Designing a minibinder for ribosomal protein uL24

The target was the large ribosomal subunit protein uL24 from Chloroflexota.

Target sequence: MKVKIKKGDTVEIIAGNDKGYRGQVQQVIRKKRKDGSYDPNRVYVIVSGANMVIKHQRATPNVRTQTGRIEREAPIHISNVMLVGTDGRPTRAGYQVASNGEKIRIDRRTGEPLPSPGESA

Starting binder sequence: GSMEFYAMVIISKKNPNLLEVSVYLVEGDKFTMILFIGNIPADLSEEEVRKIIAEELKKWLKAQGKKNIEITFDDDGDLIVEYED

Co-folded model of the target and the binder:
């Protein structure tokens, strides 16, 4: 199964405490099964500023660690985010094969090509 | 079963000359941040950064009572951890 959300995309969180928040995807995480194949049910994203978690960390000798309160984005399951479409609304992606053989992401709601990662909708 | 981990490497927001690593314990769809490693020079090679991650995770696993700890990265960069209780 192809993962349709890419690093740099703008997404909206659709569940949980961050519902309605929009941010850019920093990372796409795809977990593997034991046989080395990617598991389509284990796909996650890191969204800048979303799903913040806190770790209280103490110093240890000879370690490159910060002490104190550390706050970081935790992964979000891909089912809990939606791409922001060209019209500024949440959408799902499809693919269309262009005349040169390249796959182009399509906004399933409007039928139009989705923005390249990092472009505003 | 065995514990599963994910390491995330980013450029520090506070200082672009530094990298930061968050290591998560993965339990189903739940990610728990167990380690944060800061102050890593951004000019270190990927291999050097991976060595730092492995060293810190090994310390964490030893603190959990694990023995014969082996930490590697596969061809896709995924963290592979083996140990005995």
């Amino acid at each position: 199964m192809k993962v349709k959300i890419k690093k740099g995309d703008t997404v909206e969180i659709i569940a949980g405490n961050d519902k309605g928040y929009r941010g850019q995807v920093q990372q796409v995480i795809r977990k593997k099964r034991k046989d080395g194949s990617y598991d389509p049910n284990r796909v996650y994203v890191i969204v800048s500023g979303a799903n913040m978690v806190i770790k209280h960390q103490r110093a240890t000798p000879n370690v490159r660690t910060q002490t104190g309160r550390i706050e970081r984005e935790a992964p979000i399951h891909i089912s809990n985010v939606m791409l922001v479409g060209t019209d500024g609304r949440p959408t799902r992606a499809g693919y269309q094969v262009a005349s040169n053989g390249e796959k182009i992401r399509i906004d399933r709601r409007t039928g139009e090509p989705l923005p390249s990662p990092g472009e505003s909708a | 079963g065995s514990m599963e981990f994910y390491a995330m490497v980013i450029i520090s927001k506070k200082n672009p000359n530094l990298l930061e690593v968050s290591v998560y314990l993965v339990e189903g769809d739940k990610f728990t941040m167990i380690l944060f490693i800061g102050n890593i020079p951004a000019d270190l090679s990927e291999e050097e950064v991976r060595k730092i991650i492995a060293e810190e995770l090994k310390k964490w696993l030893k603190a959990q009572g694990k023995k014969n700890i082996e930490i590697t990265f596969d061809d896709d960069g995924d963290l592979i951890v083996e140990y005995e209780d």

All structures here were generated by a model, and effects on binding were predicted from those interfaces rather than measured.

The first round changed the binder's M to F at position 33, in strand 3, and predicted binding was weaker. The ring lay against the same target residues as the methionine: V53, K55, I70 and R72. Elsewhere, some contacts formed while others with target K31 and K32 disappeared. Perhaps the rigid ring fitted less comfortably, and the starting design remained the parent.

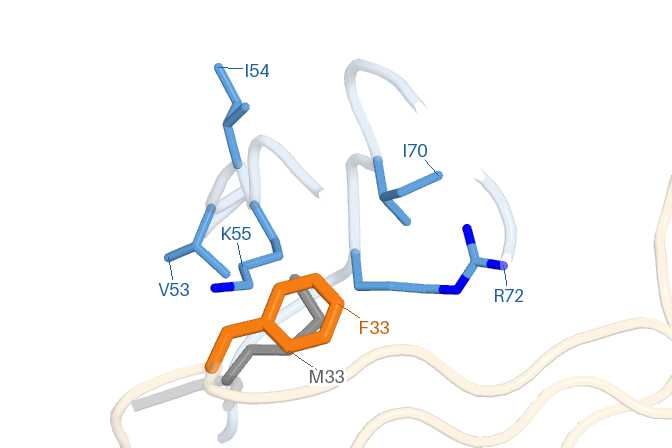
M to F at position 33 beside target V53, K55, I70 and R72, with the old side chain gray, the new one orange and target residues blue. In every panel, a dashed line is a polar contact in that particular model; a bond that most other predictions lack is treated as absent in the text.

Round 2 combined M to F at position 33 with G to A at position 38, and this variant was predicted to bind worse than the parent. The alanine preserved the loop's backbone hydrogen bond to target R64, but binder I34 lost its own to target K55. Adding alanine had not rescued the phenylalanine.

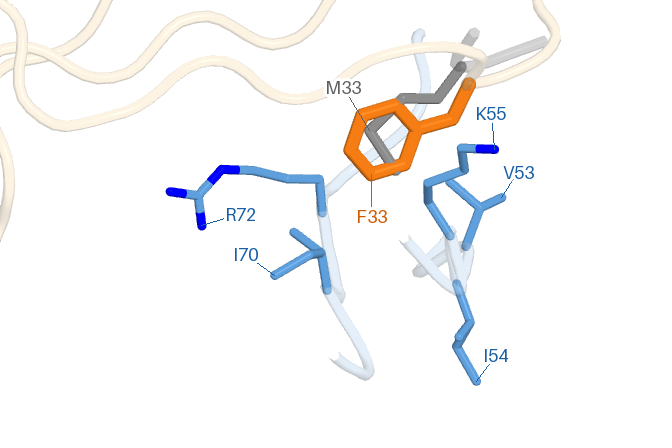
M to F at position 33, with target V53, K55, I70 and R72.

In round 3, Y to D at position 24 came with L to I at position 35, and predicted affinity decreased sharply. Binder Y24, in strand 2, had hydrogen-bonded to the backbone of target E73 and rested on A74 and P75, whereas binder L35 only grazed the target. No reliable pose emerged. Losing the tyrosine was the likelier cause, though it was not tested alone.

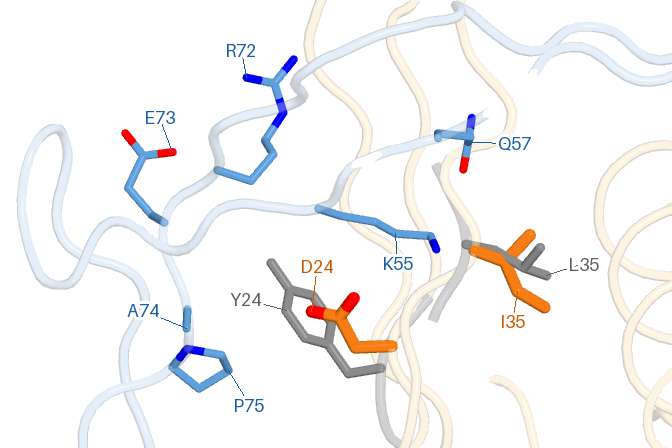
Y to D at position 24 and L to I at position 35, overlaid on the parent's pose near target K55, Q57, E73, A74 and P75.

Round 4 made E to V at position 4 and I to T at position 34, giving what was expected to be a much weaker binder. The model could not place it with confidence. Valine could not replace the glutamate's salt bridges to target K31 and R42, and threonine may have unsettled the strand that bonded to target K55.

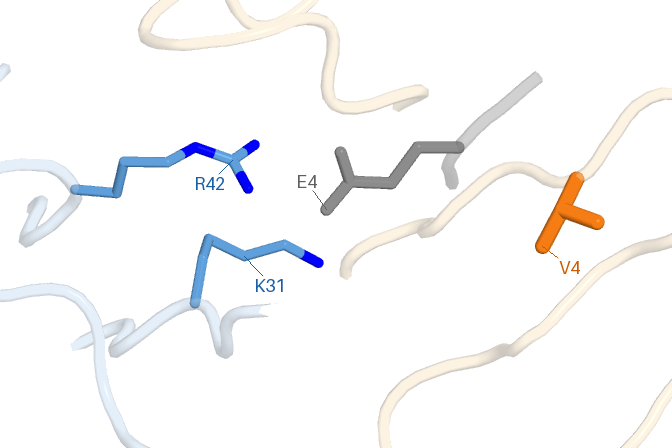
E to V at position 4, overlaid on the parent's pose beside target K31 and R42.

With D to N at position 78 in round 5, predicted binding was weaker. The aspartate, in strand 5, had hardly reached target K32, while the asparagine hydrogen-bonded to target K31 and the backbone of R30. However, binder D74 and D76 lost their salt bridges to target K32, which may have offset those gains in this parent.

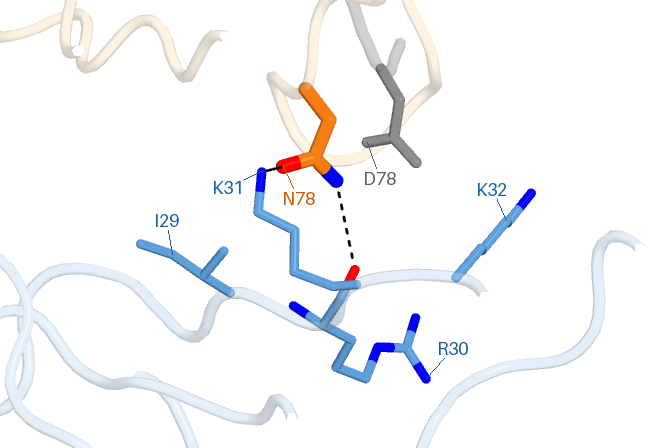
D to N at position 78, with target R30, K31 and K32.

Round 6 changed Y to V at position 6, in strand 1, and predicted affinity decreased. Valine still met target I29 and also touched K31, but binder I10 lost contact with target R72. The smaller side chain may have covered the surface less well, although the contacts offered no clear explanation.

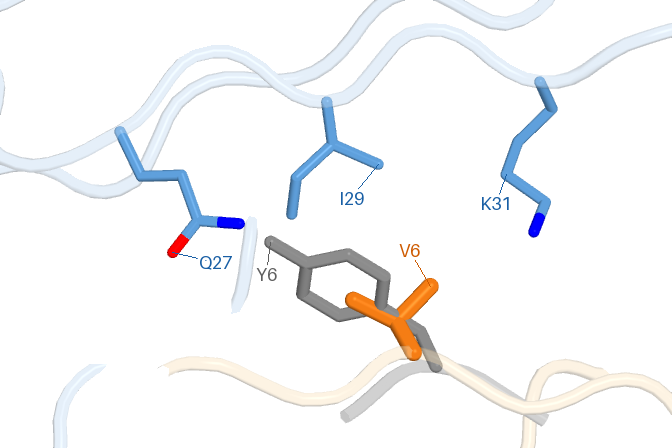
Y to V at position 6, with target Q27, I29 and K31.

Round 7 paired F to S at position 36 with N to H at position 39, and the design was predicted to bind better. The phenylalanine had leaned on target Q66, I70 and R72. Serine gave up R72, kept the backbone bond to target Q57 and added hydrogen bonds to Q66, including one between backbones. Binder E20 now reached target Q66 too, and H39 engaged target R64, which the asparagine had only brushed. A small polar residue plausibly let this target loop settle closer, but the credit belonged to the pair, which became the new parent.

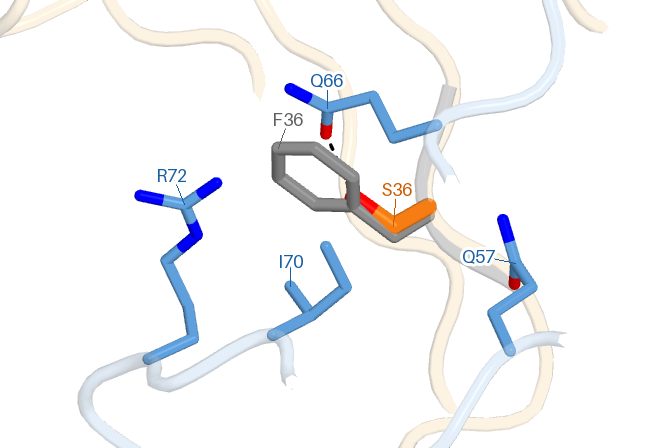
F to S at position 36, with target Q57, Q66, I70 and R72.

Round 8 brought V to I at position 23 together with D to N at position 78, and predicted affinity increased. Neither residue at 23 made lasting contact with the target. The asparagine traded a salt bridge with target K32 for contacts with K31 and the R30 backbone, and binder D76 gained a salt bridge to target R30. Given round 5, the benefit probably depended on the isoleucine or the changed parent. Both mutations were carried forward.

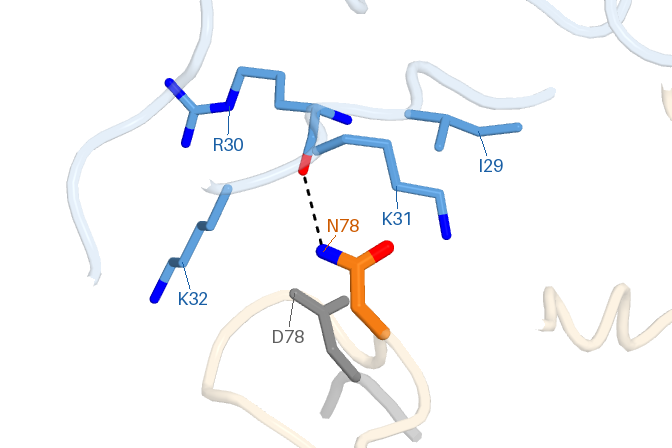
D to N at position 78, with target R30, K31 and K32.

E to K at position 56, in the binder's helix, made round 9's design an expected weaker binder. Lysine retained the hydrogen bond to target N62 and the contact with R64, but it put a positive charge beside that arginine, a likely source of repulsion. Binder D76 and N78 also lost bonds to target R30.

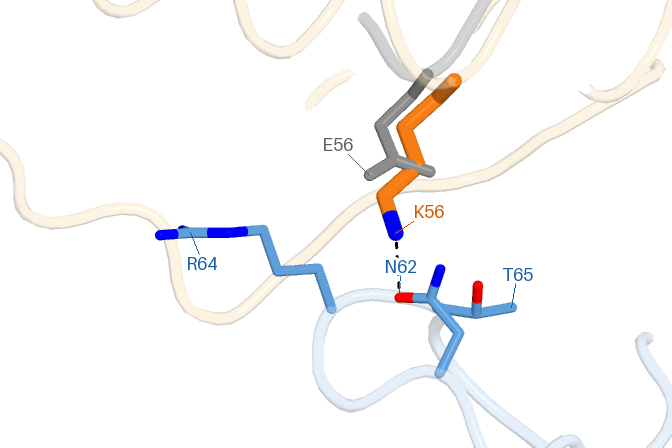
E to K at position 56, with target N62, R64 and T65.

Round 10 tried Y to E at position 24 with M to A at position 33, and predicted binding was far weaker. There was no dependable pose. The tyrosine's ring had covered target A74, and the methionine had lain along target K55 and R72, so either loss could have been responsible.

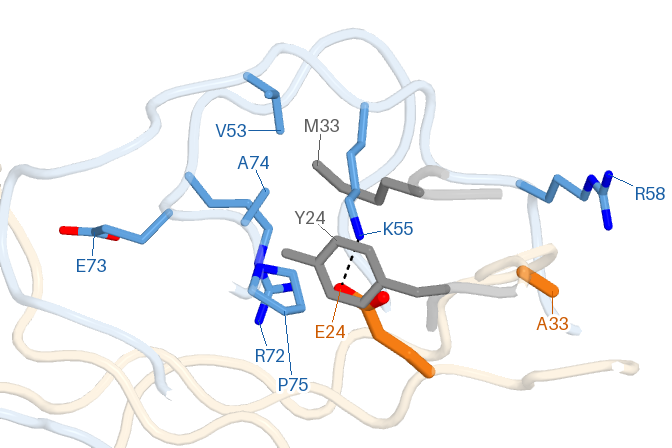
Y to E at position 24 and M to A at position 33, with target K55, R72, E73, A74 and P75.

For round 11, the mutations were E to L at position 20 and M to W at position 33, and the variant was predicted to bind much worse. Leucine still touched target Q66 but lost the hydrogen bond to it and the salt bridge to R72. Tryptophan spread beyond target K55 and R72 onto V53, I54, I70 and E71. Wider contact did not save the design, and crowding or the missing charge could both have contributed.

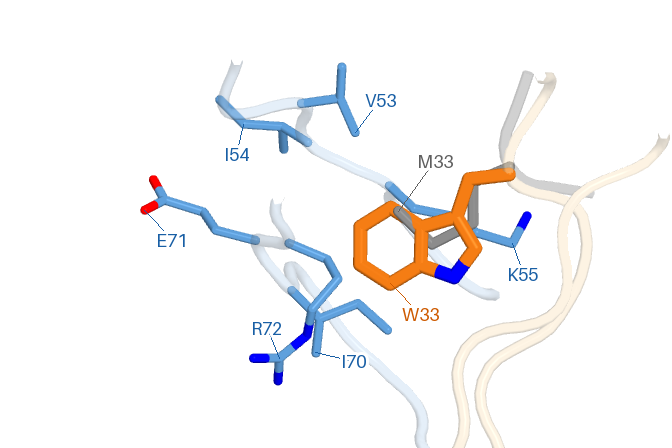
M to W at position 33, with target V53, I54, K55, I70, E71 and R72.

Round 12 combined S to F at position 36 with K to L at position 59, and predicted affinity decreased. The restored ring touched target R72 again, but both position 36 and binder E20 lost their hydrogen bonds to target Q66. Position 59 stayed at the fringe, near target N62. This supported the reading of round 7 without isolating the serine.

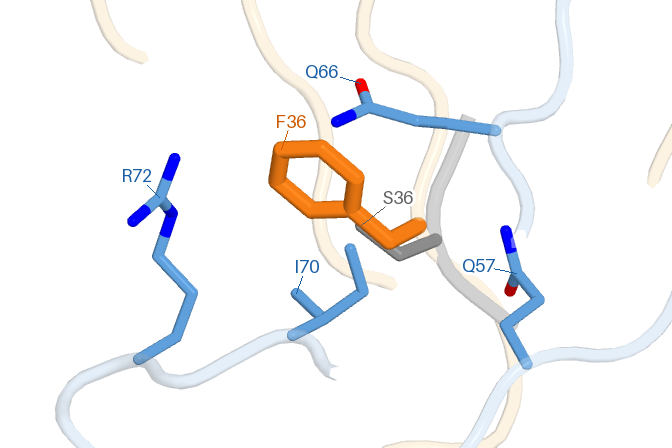
S to F at position 36, with target Q57, Q66, I70 and R72.

In round 13, M to Y at position 8 gave a design expected to be a stronger binder. The tyrosine, in strand 1, kept the methionine's contacts with target I46 and R72 and extended to Q27, although binder M33 lost touch with target R72. A broad ring with a polar tip probably suited this mixed hydrophobic and polar patch. This design became the parent.

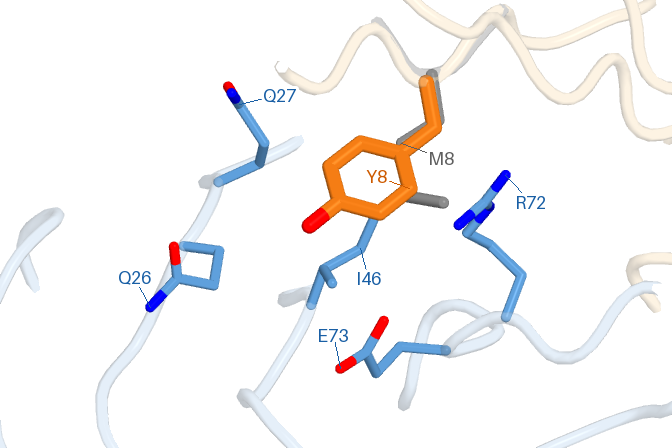
M to Y at position 8, with target Q27, I46 and R72.

Round 14 changed F to Q at position 31, in strand 3, and predicted binding was much weaker. The phenylalanine had nestled against target Y44 and P75, whereas glutamine left Y44 and merely skimmed A74 and P75. A flexible amide was apparently a poor substitute for a ring on this hydrophobic patch.

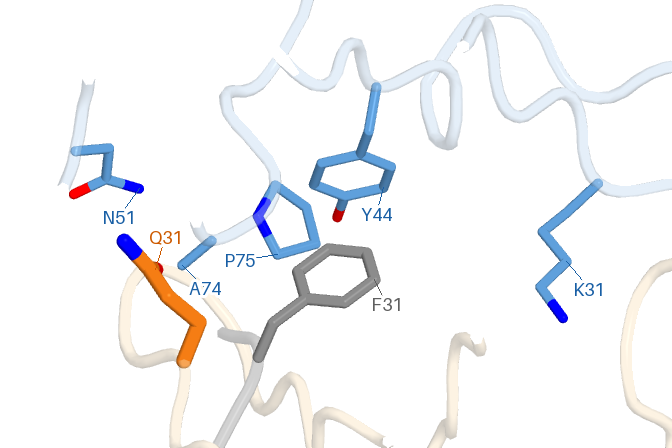
F to Q at position 31, with target Y44, A74 and P75.

After E to D at position 20 in round 15, predicted affinity was essentially unchanged. The shorter acid kept both the hydrogen bond to target Q66 and the salt bridge to R72, suggesting that the carboxylate mattered more than its reach. The parent kept its glutamate.

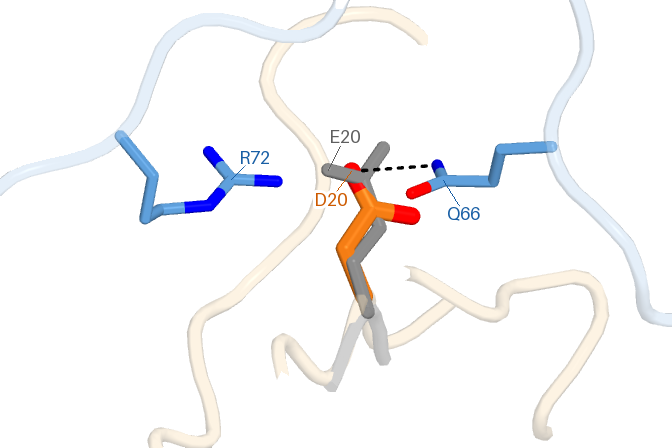
E to D at position 20, with target Q66 and R72.

Round 16 joined I to K at position 10 with Y to W at position 24, and the design was predicted to bind far worse. The model found no convincing placement. Lysine brought a positive charge where isoleucine had touched target R72, and tryptophan removed the hydroxyl suited to bonding with the target's E73 backbone. Their effects could not be separated.

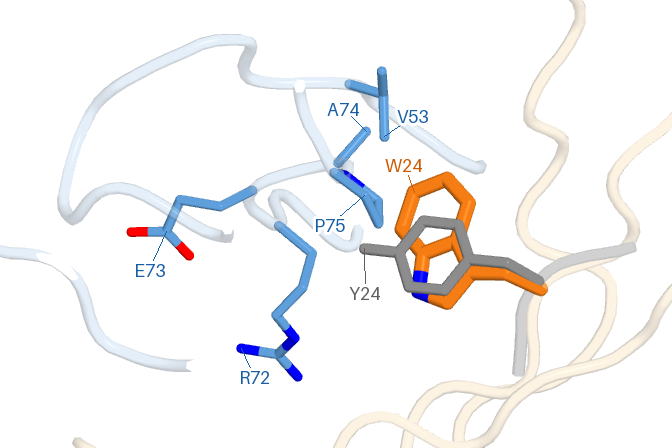
Y to W at position 24, overlaid on the parent's pose near target R72, E73, A74 and P75.

Round 17 changed F to L at position 31, and predicted affinity decreased steeply. Leucine still touched target Y44 and P75, but binder D29 lost its hydrogen bond and packing with Y44. Together with the glutamine result, this suggested that the site needed the flat aromatic ring as well as hydrophobicity.

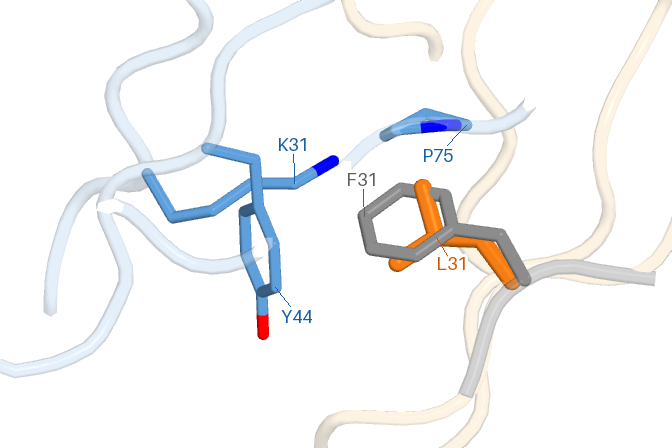
F to L at position 31, with target K31, Y44 and P75.

The best design overall came from round 13 and was expected to be a much stronger binder than the start, with a confidently modelled interface. It carried M to Y at position 8, V to I at position 23, F to S at position 36, N to H at position 39 and D to N at position 78.

Final binder sequence: GSMEFYAYVIISKKNPNLLEVSIYLVEGDKFTMILSIGHIPADLSEEEVRKIIAEELKKWLKAQGKKNIEITFDDDGNLIVEYED

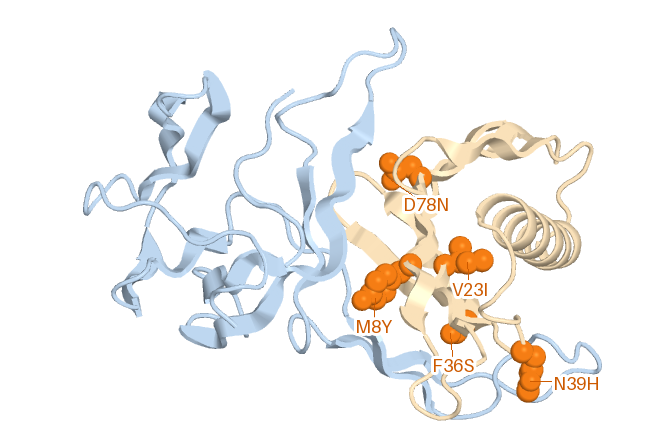
The final complex, with the target pale blue, the binder pale orange and side chains that differ from the start as orange spheres.

For this target, the predictions favored aromatic side chains on the binder's sheet: F31 against target Y44 and P75, Y8 across target Q27, I46 and R72, and Y6 on target I29. Binder Y24, beside target E73 to P75, also looked important, though it was only ever replaced alongside another mutation. Position 33 did better with flexible methionine than with a ring.

Around those residues, the predictions favored polar partners: an acid at binder position 20 for target Q66 and R72, small S36 paired with H39 along the target's R64 to Q66 loop, and E56 near target R64. Binder E4, facing target K31 and R42, seemed worth keeping, while N78 appeared in an improved design only alongside I23. The changes to avoid were removing the ring at 31, adding bulk at 33 or 36, and placing lysine beside the target's arginines.